# Shaping a nanobody interface against a Bacteriovorax DUF4156 protein

The starting design was a 114-residue nanobody (VHH) set against a DUF4156 domain-containing protein from an unclassified Bacteriovorax.

Target sequence: MKTLTLSILAVLTLTSCAVSKTKLTAQGDKIKVVHKKPSKCSAVVSVIGENDEGVLDLATNHARNLAGEKSANTLHVTDEVSHGSKWRVHATGYICK

Starting nanobody: QVQLVETGGGLVQPGGSLRLSCTASGFTFSDNRMTWYRQAPGKQRELVAVINPDGGRANYTDSVRGRFTISRDNTKNMVYLQMNSLKPEDTAVYYCNVYPSDSWGQGTQVTVSS

All structures and binding outcomes here were computed, and none was measured. Residues are numbered sequentially along each chain, without an antibody numbering scheme.

The nanobody lay across target strands, a helix and neighbouring loops. In CDR1, D31 and R33 formed salt bridges with target K36 and E80, respectively. In CDR2, P53 rested against target H35 and K36, V50 and N59 against target E80 and W87, and R57 paired with target D79. Y99 of CDR3 reached target H35, E80 and the helical residues L56 and T60. The framework also took part: L47 met target L56 and W87, while Y60, T61, D62 and R65 hydrogen-bonded to target S82 or G84.

Every change was made in the nanobody. Each mutant was built from and compared with the best design so far, called the reference.

## Mutant 1: S30D/R33G

With S30D/R33G, the complex was predicted to form more readily than with the starting design. Position 30 in CDR1 only grazed target K36, whether serine or aspartate. Glycine at 33 gave up the salt bridge to target E80 and most of the contact with H35. Elsewhere, nanobody V50 gained contact with target L56, and Y99 a hydrogen bond to target T60.

Removing a long arginine may have let its neighbours settle closer, although the effects of the two changes could not be separated. Both were carried into the new reference.

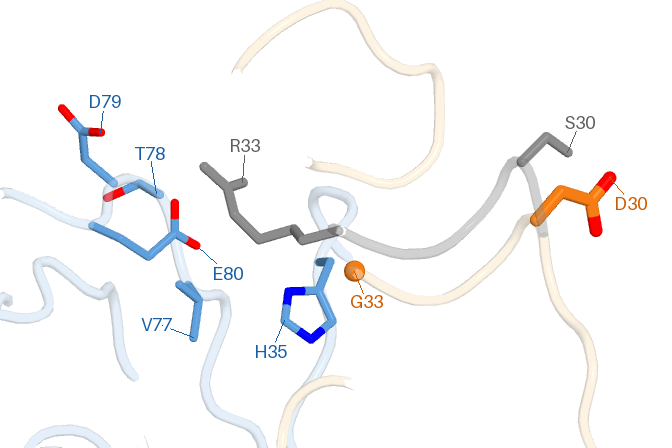
R33G and S30D are shown with target H35 and V77 to E80, with old side chains gray, new ones orange and target residues blue. Each close-up shows one of several predicted models, with close polar atoms joined by dashes; some don't hold up in repeat predictions, and the text doesn't count them.

## Mutant 2: D31W/N59W/S101N

Checked in silico, D31W/N59W/S101N looked like a large downgrade. No reliable pose emerged, so only the former contacts could be examined. Nanobody D31 had paired with target K36, N59 had hydrogen-bonded to the backbone of target E80, and S101 in CDR3 had hydrogen-bonded to target D57. Tryptophan supplies neither aspartate's charge nor asparagine's compact amide, and its bulk may have crowded the interface. The reference stood.

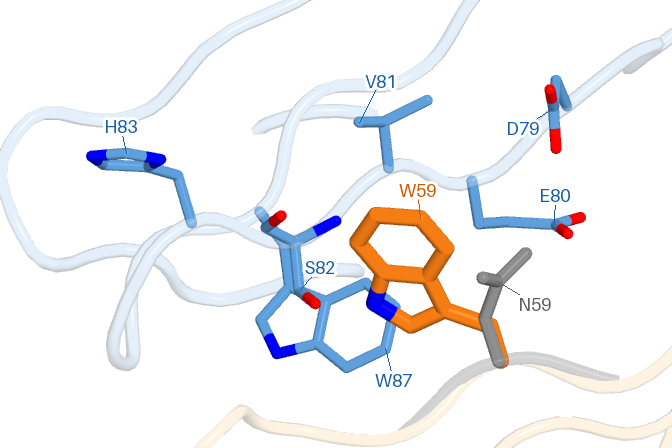
N59W is laid onto the earlier pose beside target D79 to H83 and W87.

## Mutant 3: D31G/R57N

The D31G/R57N mutant was predicted to bind far less strongly than the reference. Nanobody D31 had formed a salt bridge with target K36, and R57 with target D79 and E80. Without these charges, the nanobody adopted a different pose, in which G31 made a backbone hydrogen bond to target G84 and N57 only brushed W87. The charge pairs had probably helped to orient the nanobody. Neither change was kept.

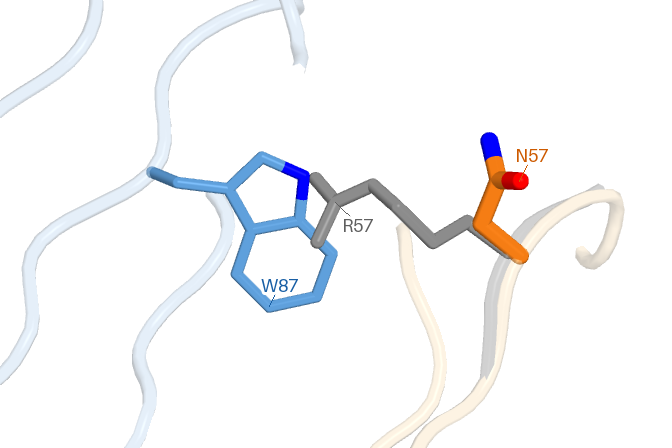
R57N is shown near target W87, with the old binder laid onto the new pose.

## Mutant 4: P100R/S101A

After P100R/S101A, the modelled complex formed much less readily, and its geometry was uncertain. In the reference CDR3, P100 had leaned on target V33, and S101 had hydrogen-bonded to target D57 through both backbone and side chain. Alanine lacks the necessary hydroxyl, while arginine brings length and charge to a nonpolar contact. Either could have been responsible, and both were dropped.

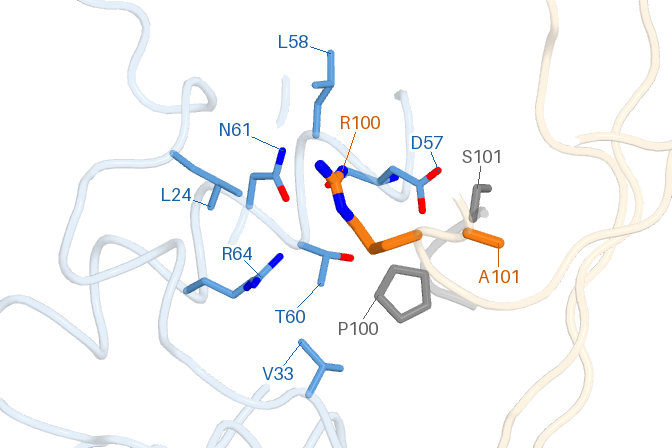
P100R and S101A are laid onto the earlier pose near target V33, D57, T60 and R64.

## Mutant 5: N32Y/G33N/P100G

N32Y/G33N/P100G came out of the calculation as an upgrade. In CDR1, N32 and G33 had scarcely reached target H35. Y32 now lay against it, as did N33, which also hydrogen-bonded to target H35 and E80. An amide suits this spot because it can both donate and accept hydrogen bonds.

In CDR3, G100 surrendered proline's contact with target V33, and nanobody Y99 and S101 lost backbone hydrogen bonds. However, nanobody P53 gained contact with target K36, and N59 a hydrogen bond to target E80. The fuller fit around H35 and E80 plausibly outweighed the losses. This triple mutant became the reference.

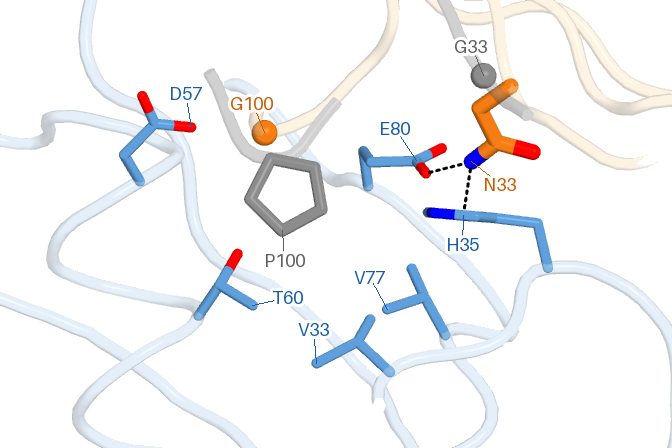
G33N and P100G are shown with target V33, H35, D57 and E80.

## Mutant 6: P53H/R57N/Y99T

Predicted binding of P53H/R57N/Y99T was far weaker than that of the reference. Histidine at 53 preserved proline's contacts with target H35 and K36, but N57 offered only a hydrogen bond to target D79 in place of salt bridges to D79 and E80. Nanobody Y99 had filled the space among target H35, L56, T60, V77 and E80, whereas the short threonine hardly made contact. Lost charge and lost reach were both likely costs. The reference was retained.

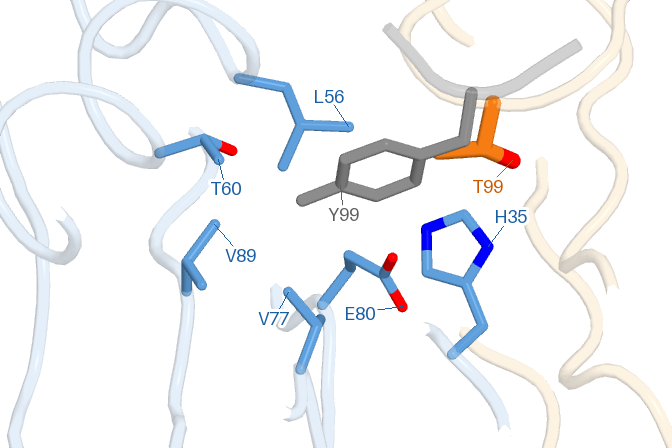
Y99T is shown among target H35, L56, T60, V77 and E80.

## Mutant 7: Y32I/V50R

Given Y32I/V50R, the nanobody was expected to form its complex far less readily. The model could not place it with confidence. Isoleucine removed the ring that had rested on target H35. Nanobody V50 had sat against target E80 and W87, and although arginine might seem a good partner for glutamate, there may have been no room for it. The mutant was set aside.

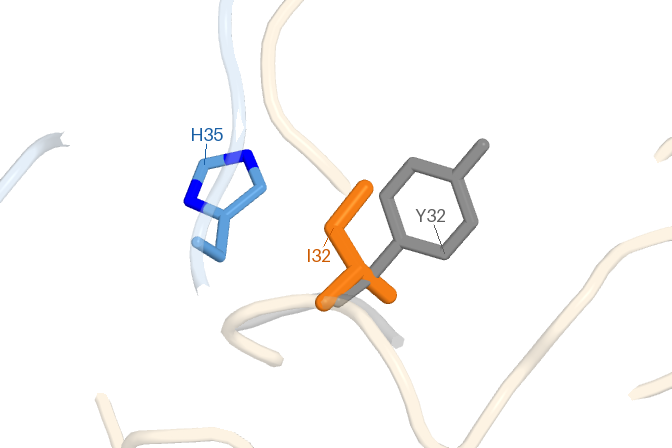
Y32I is laid onto the earlier pose next to target H35.

## Mutant 8: Y32G/G100Y

In silico, Y32G/G100Y was a downgrade. Y100 restored a CDR3 contact with target V33, but G32 left target H35 almost untouched. Nanobody N33 also lost its hydrogen bond to H35, and Y99 drew away from target L56 and V77. New contacts elsewhere, including nanobody D62 with target H83, apparently did not compensate. A ring seemed more useful at 32 than at 100, and the reference stayed.

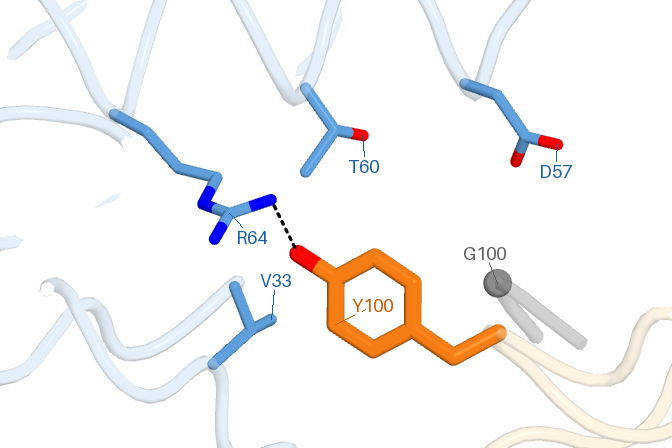
G100Y is shown with target V33, D57, T60 and R64.

## Mutant 9: P53T/Y99R

The P53T/Y99R mutant was computed to bind more strongly than the reference. Threonine kept proline's contacts with target H35 and K36. Arginine at 99 touched fewer residues than tyrosine, yet preserved the contact with target L56 and the hydrogen bond to T60, and added a salt bridge to E80.

Arginine's long chain can lie along a nonpolar surface while its charged tip reaches a carboxylate. This may have offset the hydrogen bonds lost from nanobody N33 to target H35 and from N59 to the E80 side chain, though T53 could also have contributed. Both changes entered the reference.

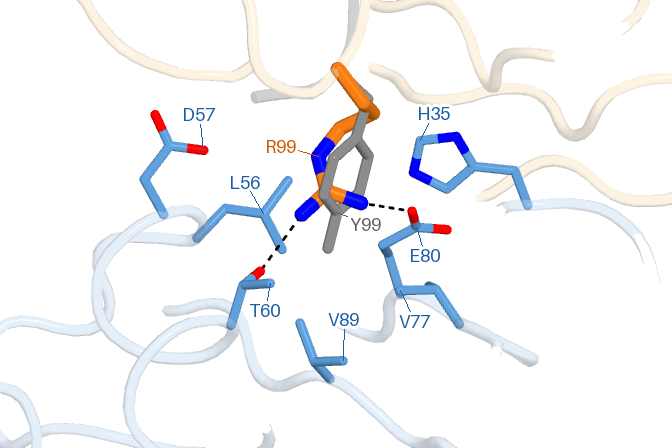
Y99R is shown with target H35, L56, T60 and E80.

## Mutant 10: D31H/V50K/R99H

With D31H/V50K/R99H, complex formation was predicted to be much less favourable, and no dependable pose was found. Histidine is mostly uncharged at neutral pH, so it would poorly replace D31 opposite target K36 or R99 opposite target E80. Lysine at 50, like arginine earlier, put a long, charged chain where valine had met target W87. None of the changes was adopted.

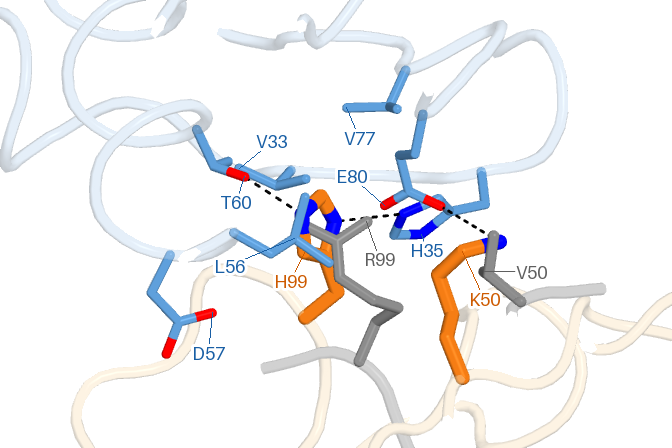
R99H and V50K are shown with target H35, L56, T60 and E80.

## Mutant 11: D30G/N59K

The computed effect of D30G/N59K was roughly neutral. Position 30 remained at the fringe of target K36. Nanobody N59 had hydrogen-bonded to target D79 and the E80 backbone; K59 instead formed a salt bridge with D79 and stayed against W87. Nanobody N33 also gained a backbone hydrogen bond to target H35. The exchanges appeared to balance, so the reference was unchanged.

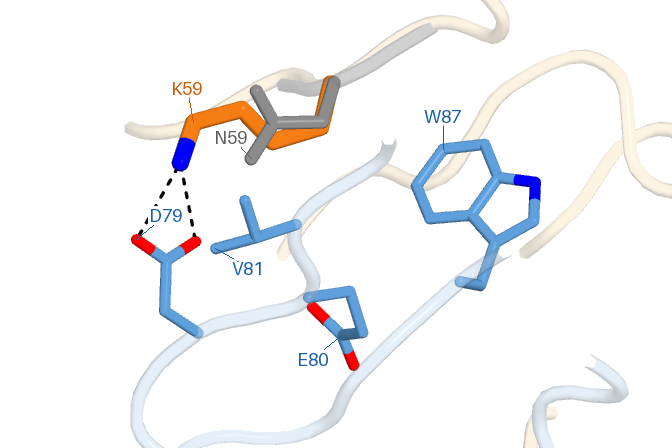
N59K is shown beside target D79, E80, V81 and W87.

## Mutant 12: R57Y/N59S

For R57Y/N59S, predicted binding fell far below the reference, without a trustworthy pose. Both CDR2 residues had engaged target D79. Tyrosine could not reproduce arginine's salt bridge, and serine was probably too short to span target D79, E80 and W87 as asparagine had. The mutant was discarded.

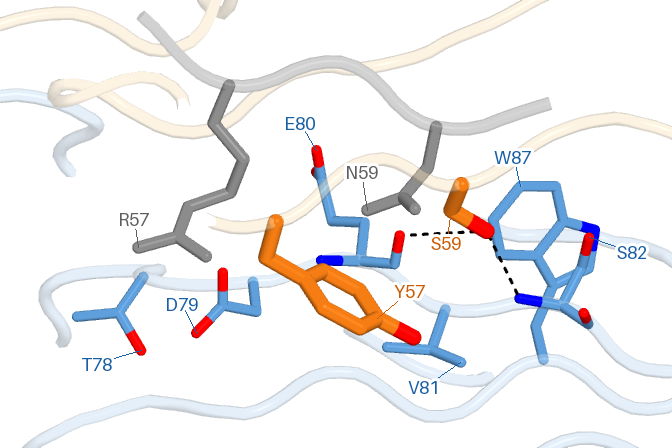
N59S and R57Y are shown along target T78 to S82 and W87.

## Mutant 13: N33Y/R99A

The N33Y/R99A complex was expected to form far less readily, and the model settled on no clear arrangement. Nanobody N33 and R99 had both bonded to target E80. Alanine could reach neither that carboxylate nor, presumably, target L56 and T60, while tyrosine may have been too broad for the space beside target H35. The reference stood.

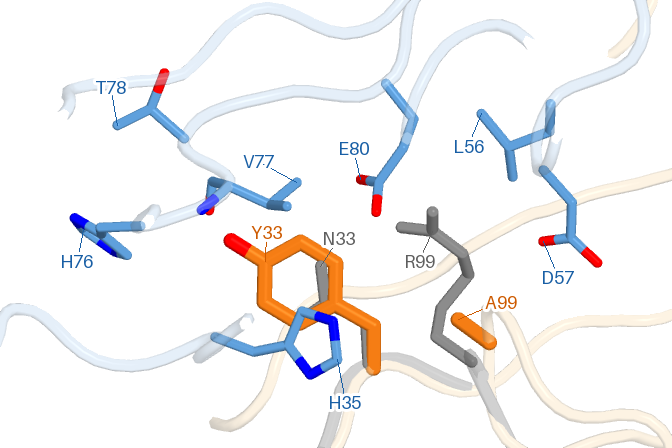
R99A and N33Y are laid onto the earlier pose near target H35, L56 and E80.

## Mutant 14: D31E/N33E/T53V

By calculation, D31E/N33E/T53V was a severe downgrade with no credible pose. D31E preserved the charge facing target K36, and T53V the approximate shape against target H35 and K36. N33E, however, placed a negative charge where an amide had hydrogen-bonded to target E80. Repulsion was a plausible cause, although it was not tested alone. Nothing was carried forward.

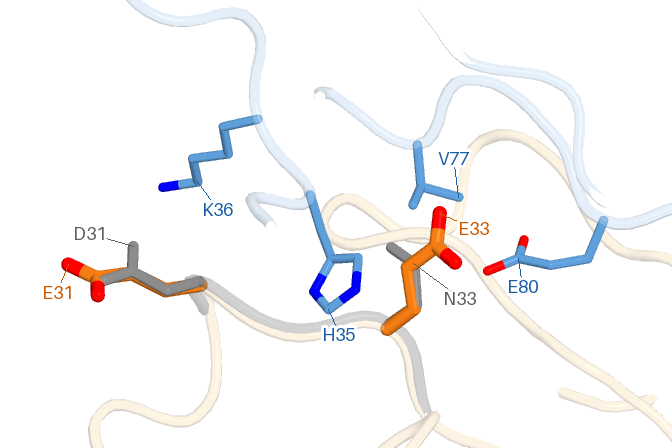
N33E and D31E are laid onto the earlier pose near target H35, K36 and E80.

## Mutant 15: T53L/A58T/R99L

The T53L/A58T/R99L mutant was modelled as binding far less strongly than the reference. L53 still met target H35 and K36, and position 58 in CDR2 made no persistent contact before or after. L99 lay against target H35, D57 and T60 but could not make arginine's bonds to T60 and E80. Nanobody N59 also lost its hydrogen bond to target D79. Nonpolar contact seemed a poor substitute for these interactions, and the reference was kept.

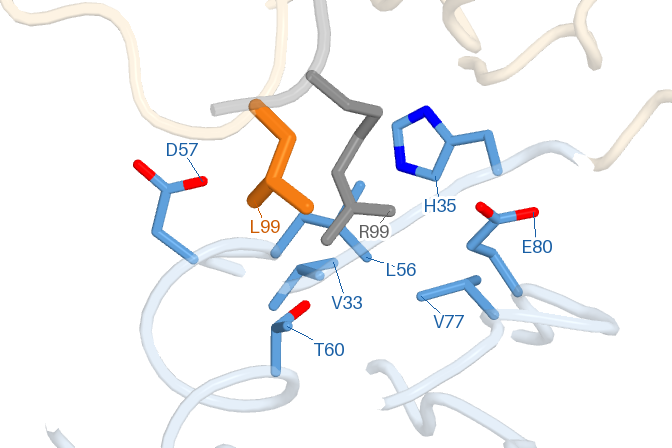
R99L is shown with target H35, L56, D57, T60 and E80.

## Mutant 16: N33Y/R99L

After N33Y/R99L, the complex was predicted to form much less readily, and its pose was unresolved. As in mutant 13, the changes removed both the N33 hydrogen bond and the R99 salt bridge to target E80. Mutant 15 had retained a pose with L99 and N33, suggesting that tyrosine at 33 added to the disruption, although those mutants also differed elsewhere. The reference remained.

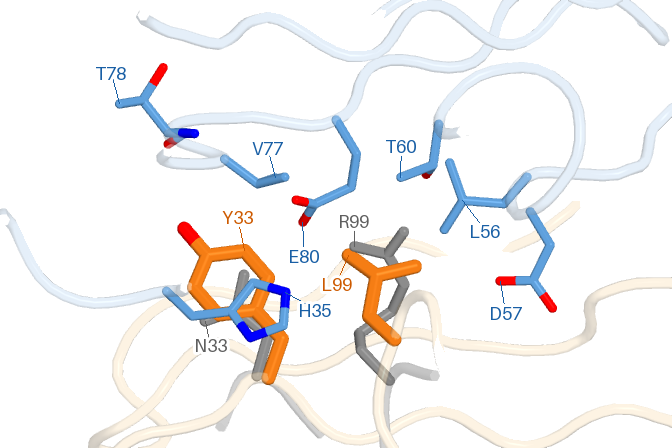
R99L and N33Y are shown with target H35, L56, T60 and E80.

## What the target wants from a binder

The best design was mutant 9, which differed from the start by S30D/N32Y/R33N/P53T/Y99R/P100G. It had a confidently modelled interface and was predicted to bind far better than the starting nanobody.

Final sequence: QVQLVETGGGLVQPGGSLRLSCTASGFTFDDYNMTWYRQAPGKQRELVAVINTDGGRANYTDSVRGRFTISRDNTKNMVYLQMNSLKPEDTAVYYCNVRGSDSWGQGTQVTVSS

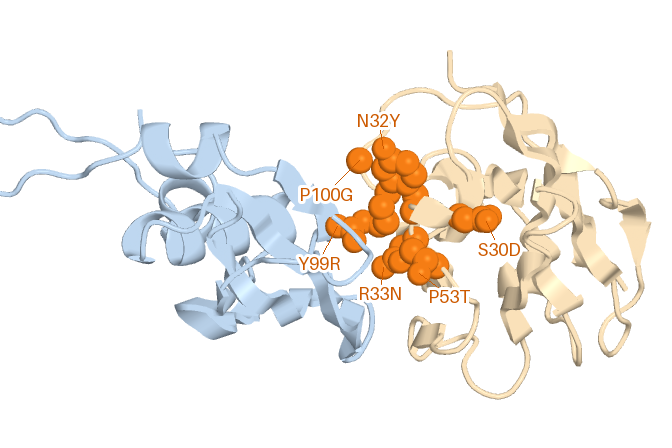
The whole final complex is shown with the target pale blue, the binder pale orange and side chains that differ from the start as orange spheres.

The predictions favoured charge complementarity, with nanobody D31 opposite target K36, R57 opposite D79, and R99 opposite E80. Position 99 seemed to need a long side chain with a polar tip, able to reach target L56 and T60: tyrosine served, and arginine appeared in the best design. Around target H35, the preferred arrangement was a ring at nanobody 32, a compact amide at 33 and a modest side chain at 53.

Nanobody L47 and V50 provided nonpolar cover for target W87, and N59 supplied hydrogen bonds along the adjoining strand, where lysine also appeared acceptable. The framework contacts with target S82 and G84 remained in the final design but were never tested by mutation. Position 30 seemed permissive.

The predictions disfavoured mutants that replaced D31 or R57, put a long cation at 50, an acid or aromatic ring at 33, or a shorter, uncharged residue at 99. Because every mutant combined changes, these preferences are inferences from recurring patterns.